Biochemist: The target is a repressor, possibly just one domain of it: MFSQNLKYLREKKGMEQLDLAKALGRKSASSISEWEKGKYTPKMKTLNEISKLFNVNIDDLMTKDLSSDQNPETIAAHLDYSDLTEEEQKEVENFIDYIRNRRK

The starting binder is an antibody Fv: VH: EVKLQESGGGLVQPGGSLKLSCATSGFTVSDYAMYWVRQTPEKRLEWVAYIMPLEGSTYYPDTVKGRFTISRDNAKNTLYLQMSRLKSEDTAMYYCARDRGLYGMDYWGQGTTVTVSS VL: DIVLTQSPSSLSASLGDTITITCHASQNVHQWLSWYQQKPGNIPKLLIYKASNLQTGVPSRFSGSGSGTGFTLTISSLQPEDIATYYCQQDWGRSLTFGGGTKLEIK

Where do they meet?

Structural biologist: The heavy chain, HC, lies against the target's helical E49, K52 and L53 and reaches toward K12 and K13. The light chain, LC, gathers around the target's Y8 and K12. Numbering is sequential along each chain, with no antibody scheme, and residues without a chain label belong to the target. Every structure and outcome here is a prediction, with no measured affinity behind it.

Biochemist: The first trial is LC D91->G. That aspartate forms a salt bridge with K12. What happens?

Structural biologist: It ranks far lower than the start, which remains our baseline, the best design so far. The variant has no reliable placement on the target, but glycine cannot pair with lysine, so the missing salt bridge is a likely cause. Extra loop flexibility may contribute.

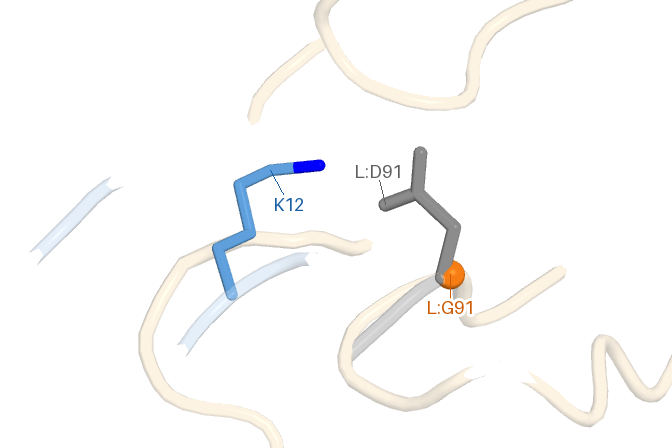
LC D91->G overlaid on the earlier pose beside K12, with the old side chain gray, the new residue orange and the target blue. In every panel, a dashed line is a polar contact in that particular model; a bond that most other predictions lack is treated as absent in the text.

Biochemist: What about LC Y49->F with LC S52->G? The framework tyrosine has no steady target contact, and the serine only grazes T74.

Structural biologist: The ranking hardly moves, and the baseline stays. Neither replacement holds a contact, suggesting that the two hydroxyls contribute little.

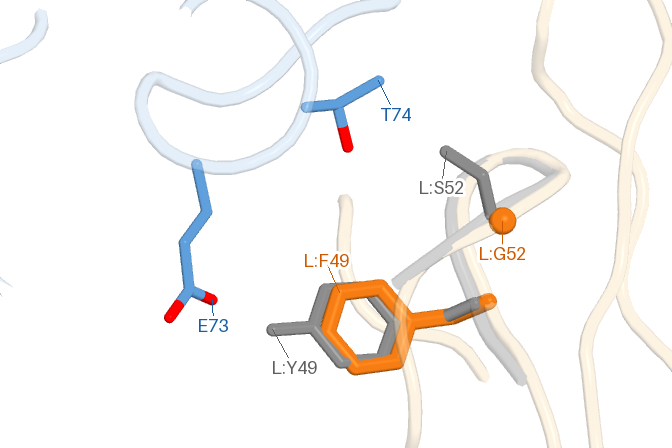
LC Y49->F and LC S52->G, with target E73 and T74.

Biochemist: Next come LC W32->L and LC W92->Y. Both tryptophans lie against Y8 and K12; the first also hydrogen-bonds to Y8, and the second touches E11.

Structural biologist: The modelled interaction gets weaker, and the new contacts are uncertain. Broad indole rings probably cover Y8 and the hydrocarbon stem of K12 better than smaller side chains, though I cannot separate the two mutations.

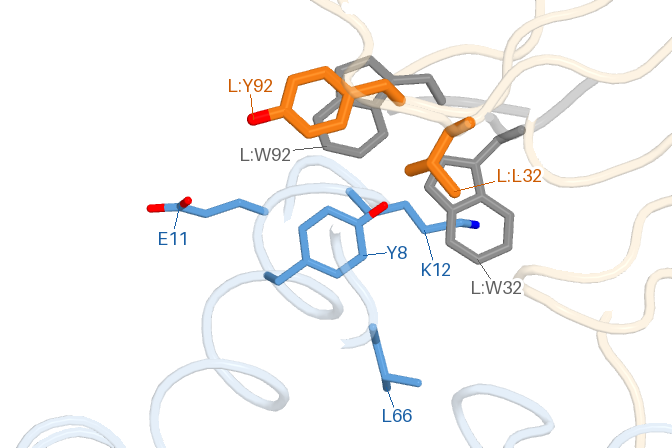
LC W32->L and LC W92->Y, with target Y8, E11, K12 and L66.

Biochemist: HC D31->E lengthens an acid that rests against K52 and forms a salt bridge with it. Does length matter?

Structural biologist: There is essentially no predicted change, so the aspartate stays. Glutamate keeps the salt bridge but not the packing, and HC E55 loses touch with G25. Charge seems to matter more here than exact reach.

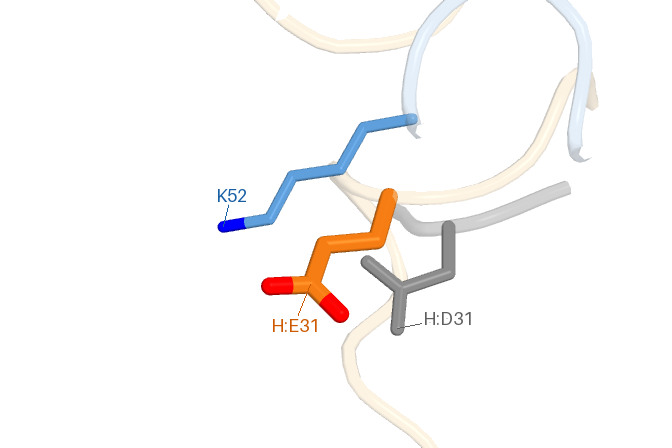
HC D31->E beside target K52.

Biochemist: And HC P53->W with LC W32->F? The proline sits against K52 and L53, while the tryptophan is that partner of Y8 and K12.

Structural biologist: A large predicted loss, with no dependable pose. Tryptophan may crowd the proline's space or reshape CDR-H2, and phenylalanine lacks the indole nitrogen that can bond to Y8. Either could be responsible.

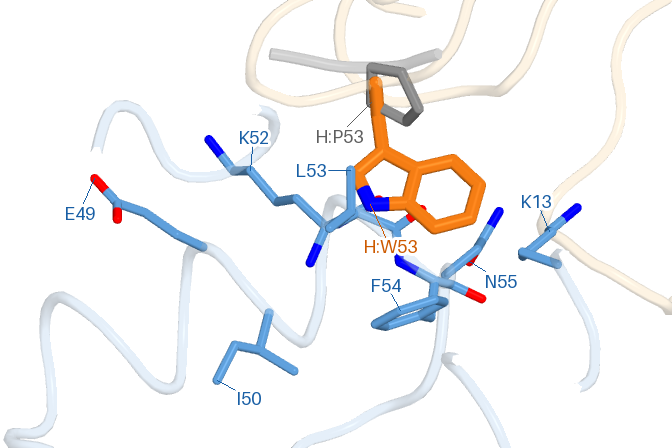
HC P53->W overlaid on the earlier pose, with target residues including E49, K52 and L53.

Biochemist: HC L102->E changes a CDR-H3 leucine nestled among L9, K12, V56 and L66. How does it fare?

Structural biologist: It ranks lower. Where the glutamate would sit is unclear, but this patch is mostly hydrophobic, and burying a charge probably costs more than nearby K12 can repay.

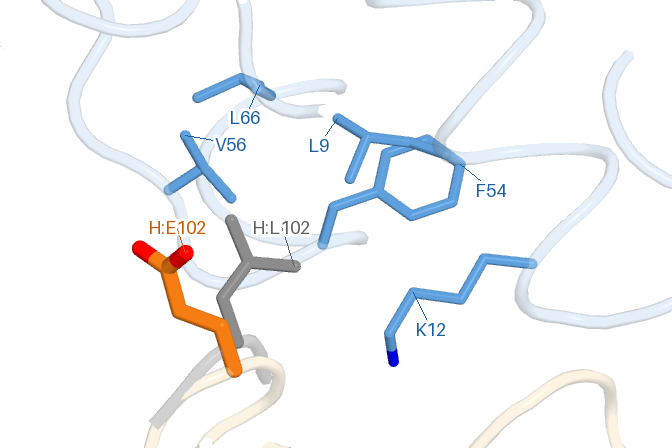
HC L102->E among target L9, K12, F54, V56 and L66.

Biochemist: Now HC L54->R, LC S52->Q, LC D91->Y and LC W92->F together. The leucine touches E49, K52 and L53, and the serine brushes T74. The aspartate pairs with K12, and the tryptophan covers Y8, E11 and K12.

Structural biologist: The modelled interaction gets much weaker, and its geometry is unresolved. Losing LC D91 is costly on its own in the glycine variant, so it is a plausible culprit, but the other mutations may add to the damage.

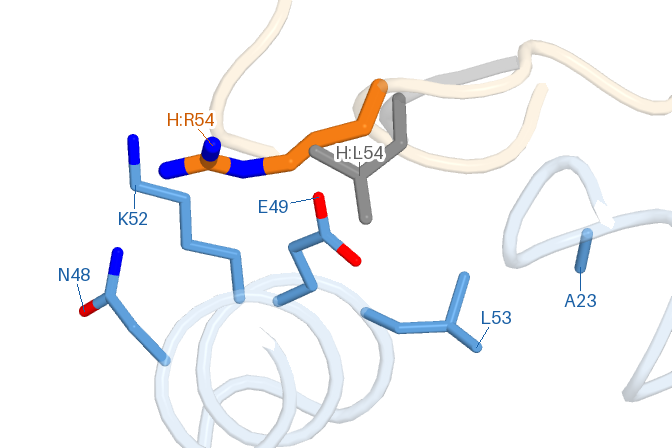
HC L54->R overlaid on the earlier pose, with target A23, N48, E49, K52 and L53.

Biochemist: What does LC W92->E do alone, putting an acid where the ring meets Y8, E11 and K12?

Structural biologist: It gives a predicted loss. No trustworthy contacts emerge, but glutamate gives up the aromatic surface and may be repelled by E11. A neighbouring lysine apparently isn't enough to make a position suit an acid.

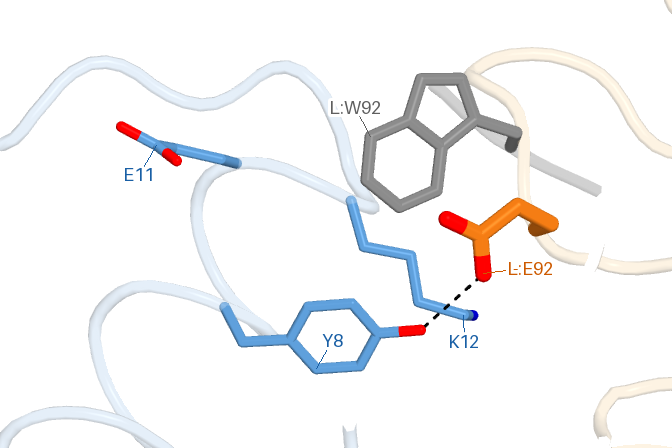
LC W92->E with target Y8, E11 and K12.

Biochemist: Another trial combines HC D99->H, LC Q31->Y, LC L54->I and LC R94->S. The aspartate pairs with K13, the glutamine hydrogen-bonds to the L66 backbone, and the leucine has no regular partner. The arginine lies on G14, bonds to its backbone and pairs with D19.

Structural biologist: That ranks far lower, leaving the start as the baseline. The binder cannot be placed with confidence. Removing several polar anchors at once probably explains the loss, though their individual importance is unknown.

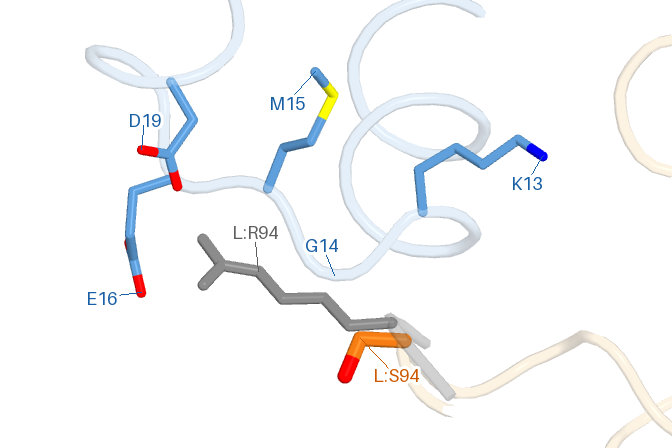
LC R94->S overlaid on the earlier pose, with target K13, G14, M15, E16 and D19.

Biochemist: How about HC E55->R with LC S52->Y? The glutamate rests against A23 and G25, and the serine has only its glancing contact with T74.

Structural biologist: A large predicted gain, and this becomes the baseline. HC R55 forms a salt bridge with E49, hydrogen-bonds to the A23 backbone and lies along L24 and G25. LC Y52 meets Q70, N71 and P72, bonding to the backbone of the first two. The charge reversal probably suits the acidic neighbour, while tyrosine spans a gap that serine cannot. Their shares of the gain are not separable.

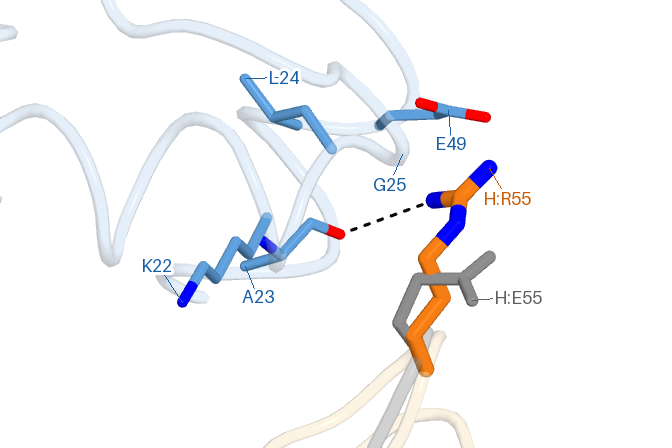
HC E55->R with target K22, A23, L24, G25 and E49.

Biochemist: From there, HC Y59->W enlarges a CDR-H2 ring that just skims M15. What follows?

Structural biologist: The modelled interaction gets stronger, and the mutation is carried forward. Tryptophan settles against M15, likely because its wider face offers the flexible, hydrophobic methionine more surface.

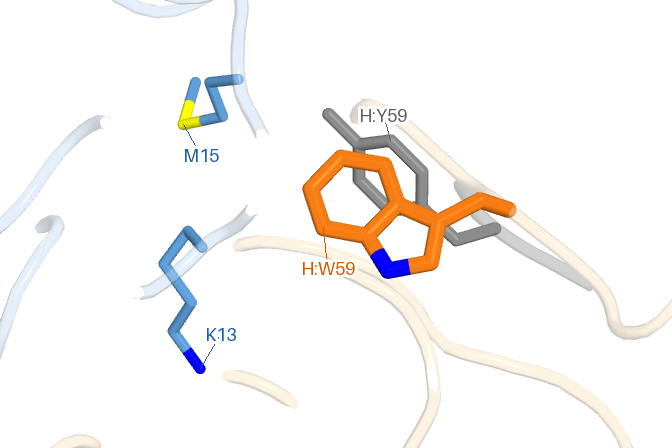
HC Y59->W with target K13 and M15.

Biochemist: Then HC Y50->V and HC L54->Y. The tyrosine lightly touches K13, and the leucine now rests on E49 and K52.

Structural biologist: The pair ranks far below the baseline. HC V50 has no steady contact, while HC Y54 touches and hydrogen-bonds to E49 but leaves K52. HC D31 also loses its packing and salt bridge with K52, and HC M52 trades M15 for K13. The new hydrogen bond seems poor compensation for that rearrangement, whichever mutation drives it.

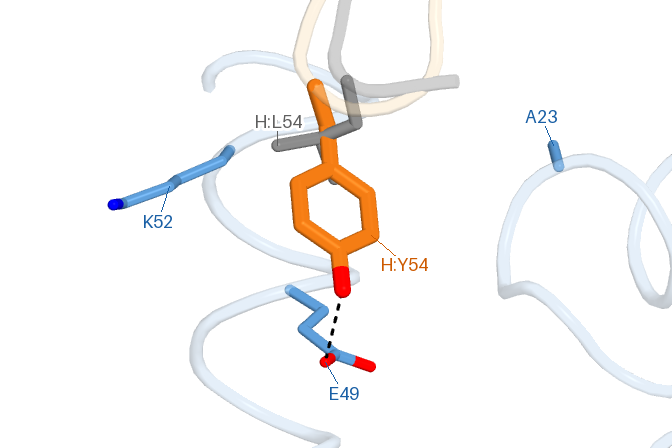
HC L54->Y with target A23, E49 and K52.

Biochemist: Consider HC W59->Y, LC H30->D, LC Y52->S and LC D91->S. The tryptophan covers M15, the histidine grazes Y8, and the tyrosine holds the loop from Q70 to P72. The aspartate has both a salt bridge and a backbone hydrogen bond with K12.

Structural biologist: The predicted loss is large, with no clear binding arrangement. This reverses two adopted mutations and again removes the acid beside K12, so several losses probably accumulate.

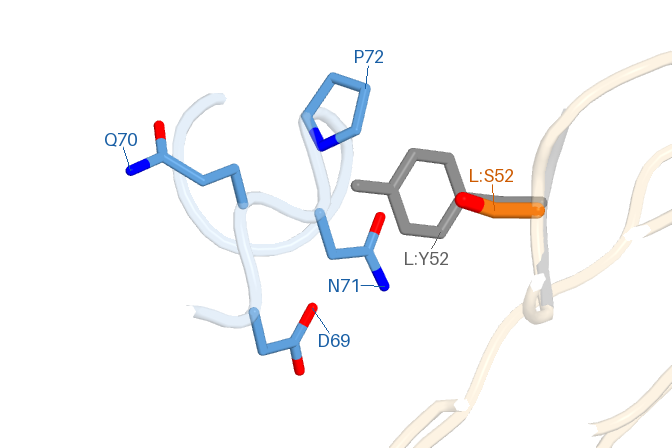
LC Y52->S overlaid on the earlier pose, with target D69, Q70, N71 and P72.

Biochemist: What of HC L54->Y, HC R100->G, HC Y103->G and LC G93->R? The leucine contacts E49 and K52. The arginine makes a backbone hydrogen bond with N55, which the tyrosine brushes, and the glycine bonds to K12 backbone to backbone.

Structural biologist: The modelled interaction becomes far weaker, and the contacts cannot be read reliably. New glycines may loosen CDR-H3, while arginine may crowd the close approach to K12. HC Y54 is also a suspect.

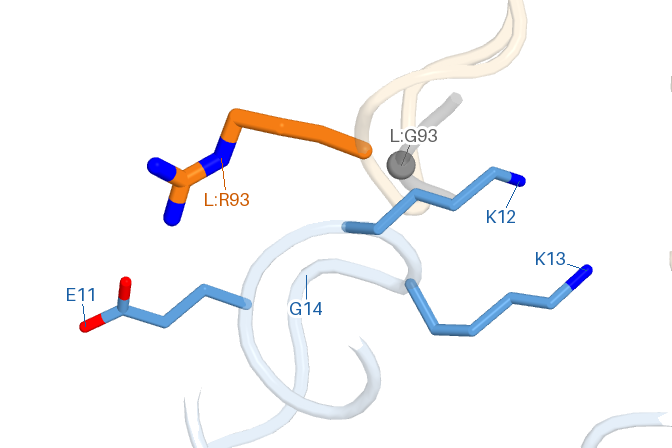
LC G93->R with target E11, K12, K13 and G14.

Biochemist: Next are HC A33->E, HC Y35->R, LC H30->K and LC S95->E. The alanine and serine have no consistent contacts; the tyrosine only skims K13, and the histidine Y8.

Structural biologist: This ranks higher, and all four join the baseline. HC E33 forms a salt bridge with K13 as HC D99 loses its own. HC R35 and LC E95 make no steady target contact, and LC K30 still just grazes Y8. Elsewhere, LC Y52 gains a hydrogen bond to D69, and LC Q31 loses its bond to L66. The glutamate may be a better-placed partner for K13, but no variant isolates it.

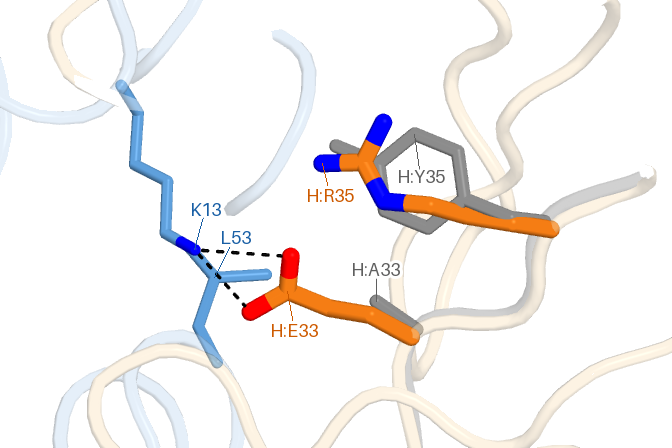
HC A33->E and HC Y35->R, with target K13 and L53.

Biochemist: LC Y52->F removes the hydroxyl from a residue that now hydrogen-bonds to D69 and lies against D69 and N71. What is the effect?

Structural biologist: It ranks about level, so tyrosine stays. Phenylalanine rests on Q70, N71 and P72, and LC K50 picks up a salt bridge with D69. The hydroxyl appears dispensable, perhaps because the ring does the work or the new pairing compensates.

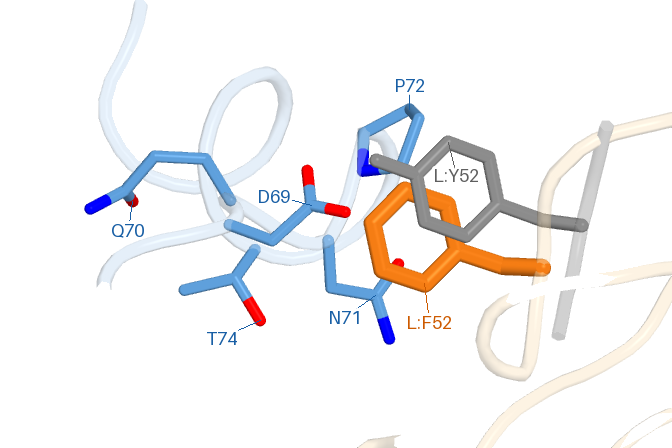
LC Y52->F with target D69, Q70, N71, P72 and T74.

Biochemist: And HC M52->L, HC L54->Y, HC L102->V and LC Y52->L? The methionine touches M15 and L53, and HC L54 meets E49 and K52. HC L102 sits among L9, K12 and V56, while the tyrosine engages D69 and N71.

Structural biologist: A predicted loss, so the baseline holds. The binder shifts: HC L52 keeps only M15, and HC Y54 only K52. HC V102 merely brushes F54 and N55, as LC L52 does Q70. HC D31 lets go of K52, and HC R55 loses its salt bridge with E49. Shorter side chains may fail to reach their patches, and the bulkier HC Y54 may displace its neighbours.

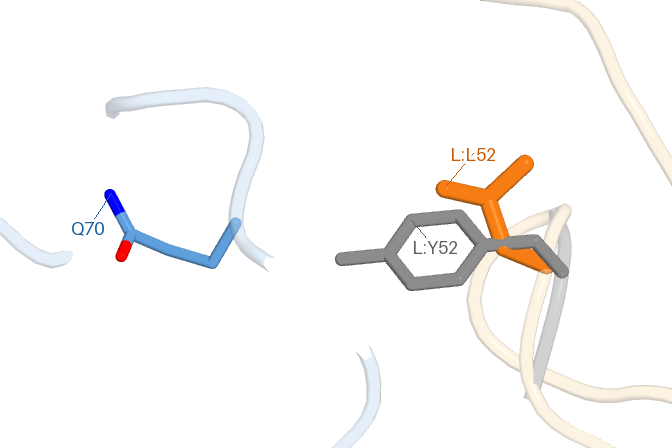
LC Y52->L near target Q70, with the old binder overlaid on the new pose.

Biochemist: Which design comes out best overall?

Structural biologist: The one carrying HC A33->E, HC Y35->R, HC E55->R, HC Y59->W, LC H30->K, LC S52->Y and LC S95->E. It ranks far higher than the start, with a confidently predicted interface.

Its sequence is: VH: EVKLQESGGGLVQPGGSLKLSCATSGFTVSDYEMRWVRQTPEKRLEWVAYIMPLRGSTWYPDTVKGRFTISRDNAKNTLYLQMSRLKSEDTAMYYCARDRGLYGMDYWGQGTTVTVSS VL: DIVLTQSPSSLSASLGDTITITCHASQNVKQWLSWYQQKPGNIPKLLIYKAYNLQTGVPSRFSGSGSGTGFTLTISSLQPEDIATYYCQQDWGRELTFGGGTKLEIK

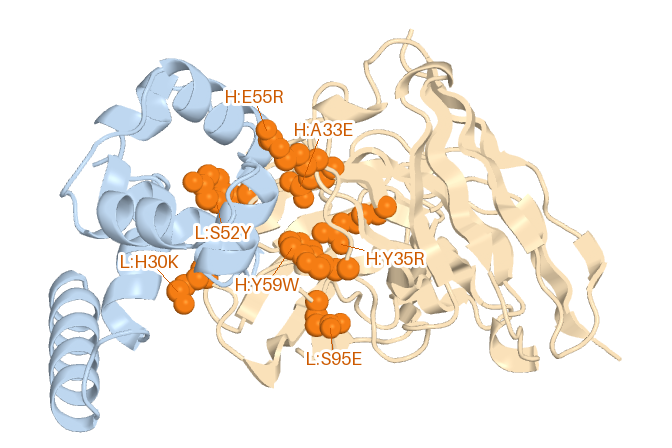
The whole final complex, with the target pale blue, the binder pale orange and side chains that differ from the start as orange spheres.

Biochemist: So what does this target want from a binder?

Structural biologist: The predictions favor surrounding K12 with an acid at LC 91, tryptophans at LC 32 and LC 92 that also cover Y8, and leucine at HC 102. Alongside, LC G93 and LC R94 hold the target backbone, though both are changed only in combinations.

Around that core, they favor matched charges: either acid at HC 31 for K52, glutamate at HC 33 for K13, and arginine at HC 55 for E49, the latter two supported only by grouped mutations. They also favor tryptophan at HC 59 against M15 and an aromatic ring at LC 52 against the loop around N71.

They argue against removing the acid at LC 91, putting acids at HC 102 or LC 92, and shrinking the core tryptophans. Larger residues at HC 53 and HC 54 appear only in losing combinations, so proline and leucine remain the safer choices there.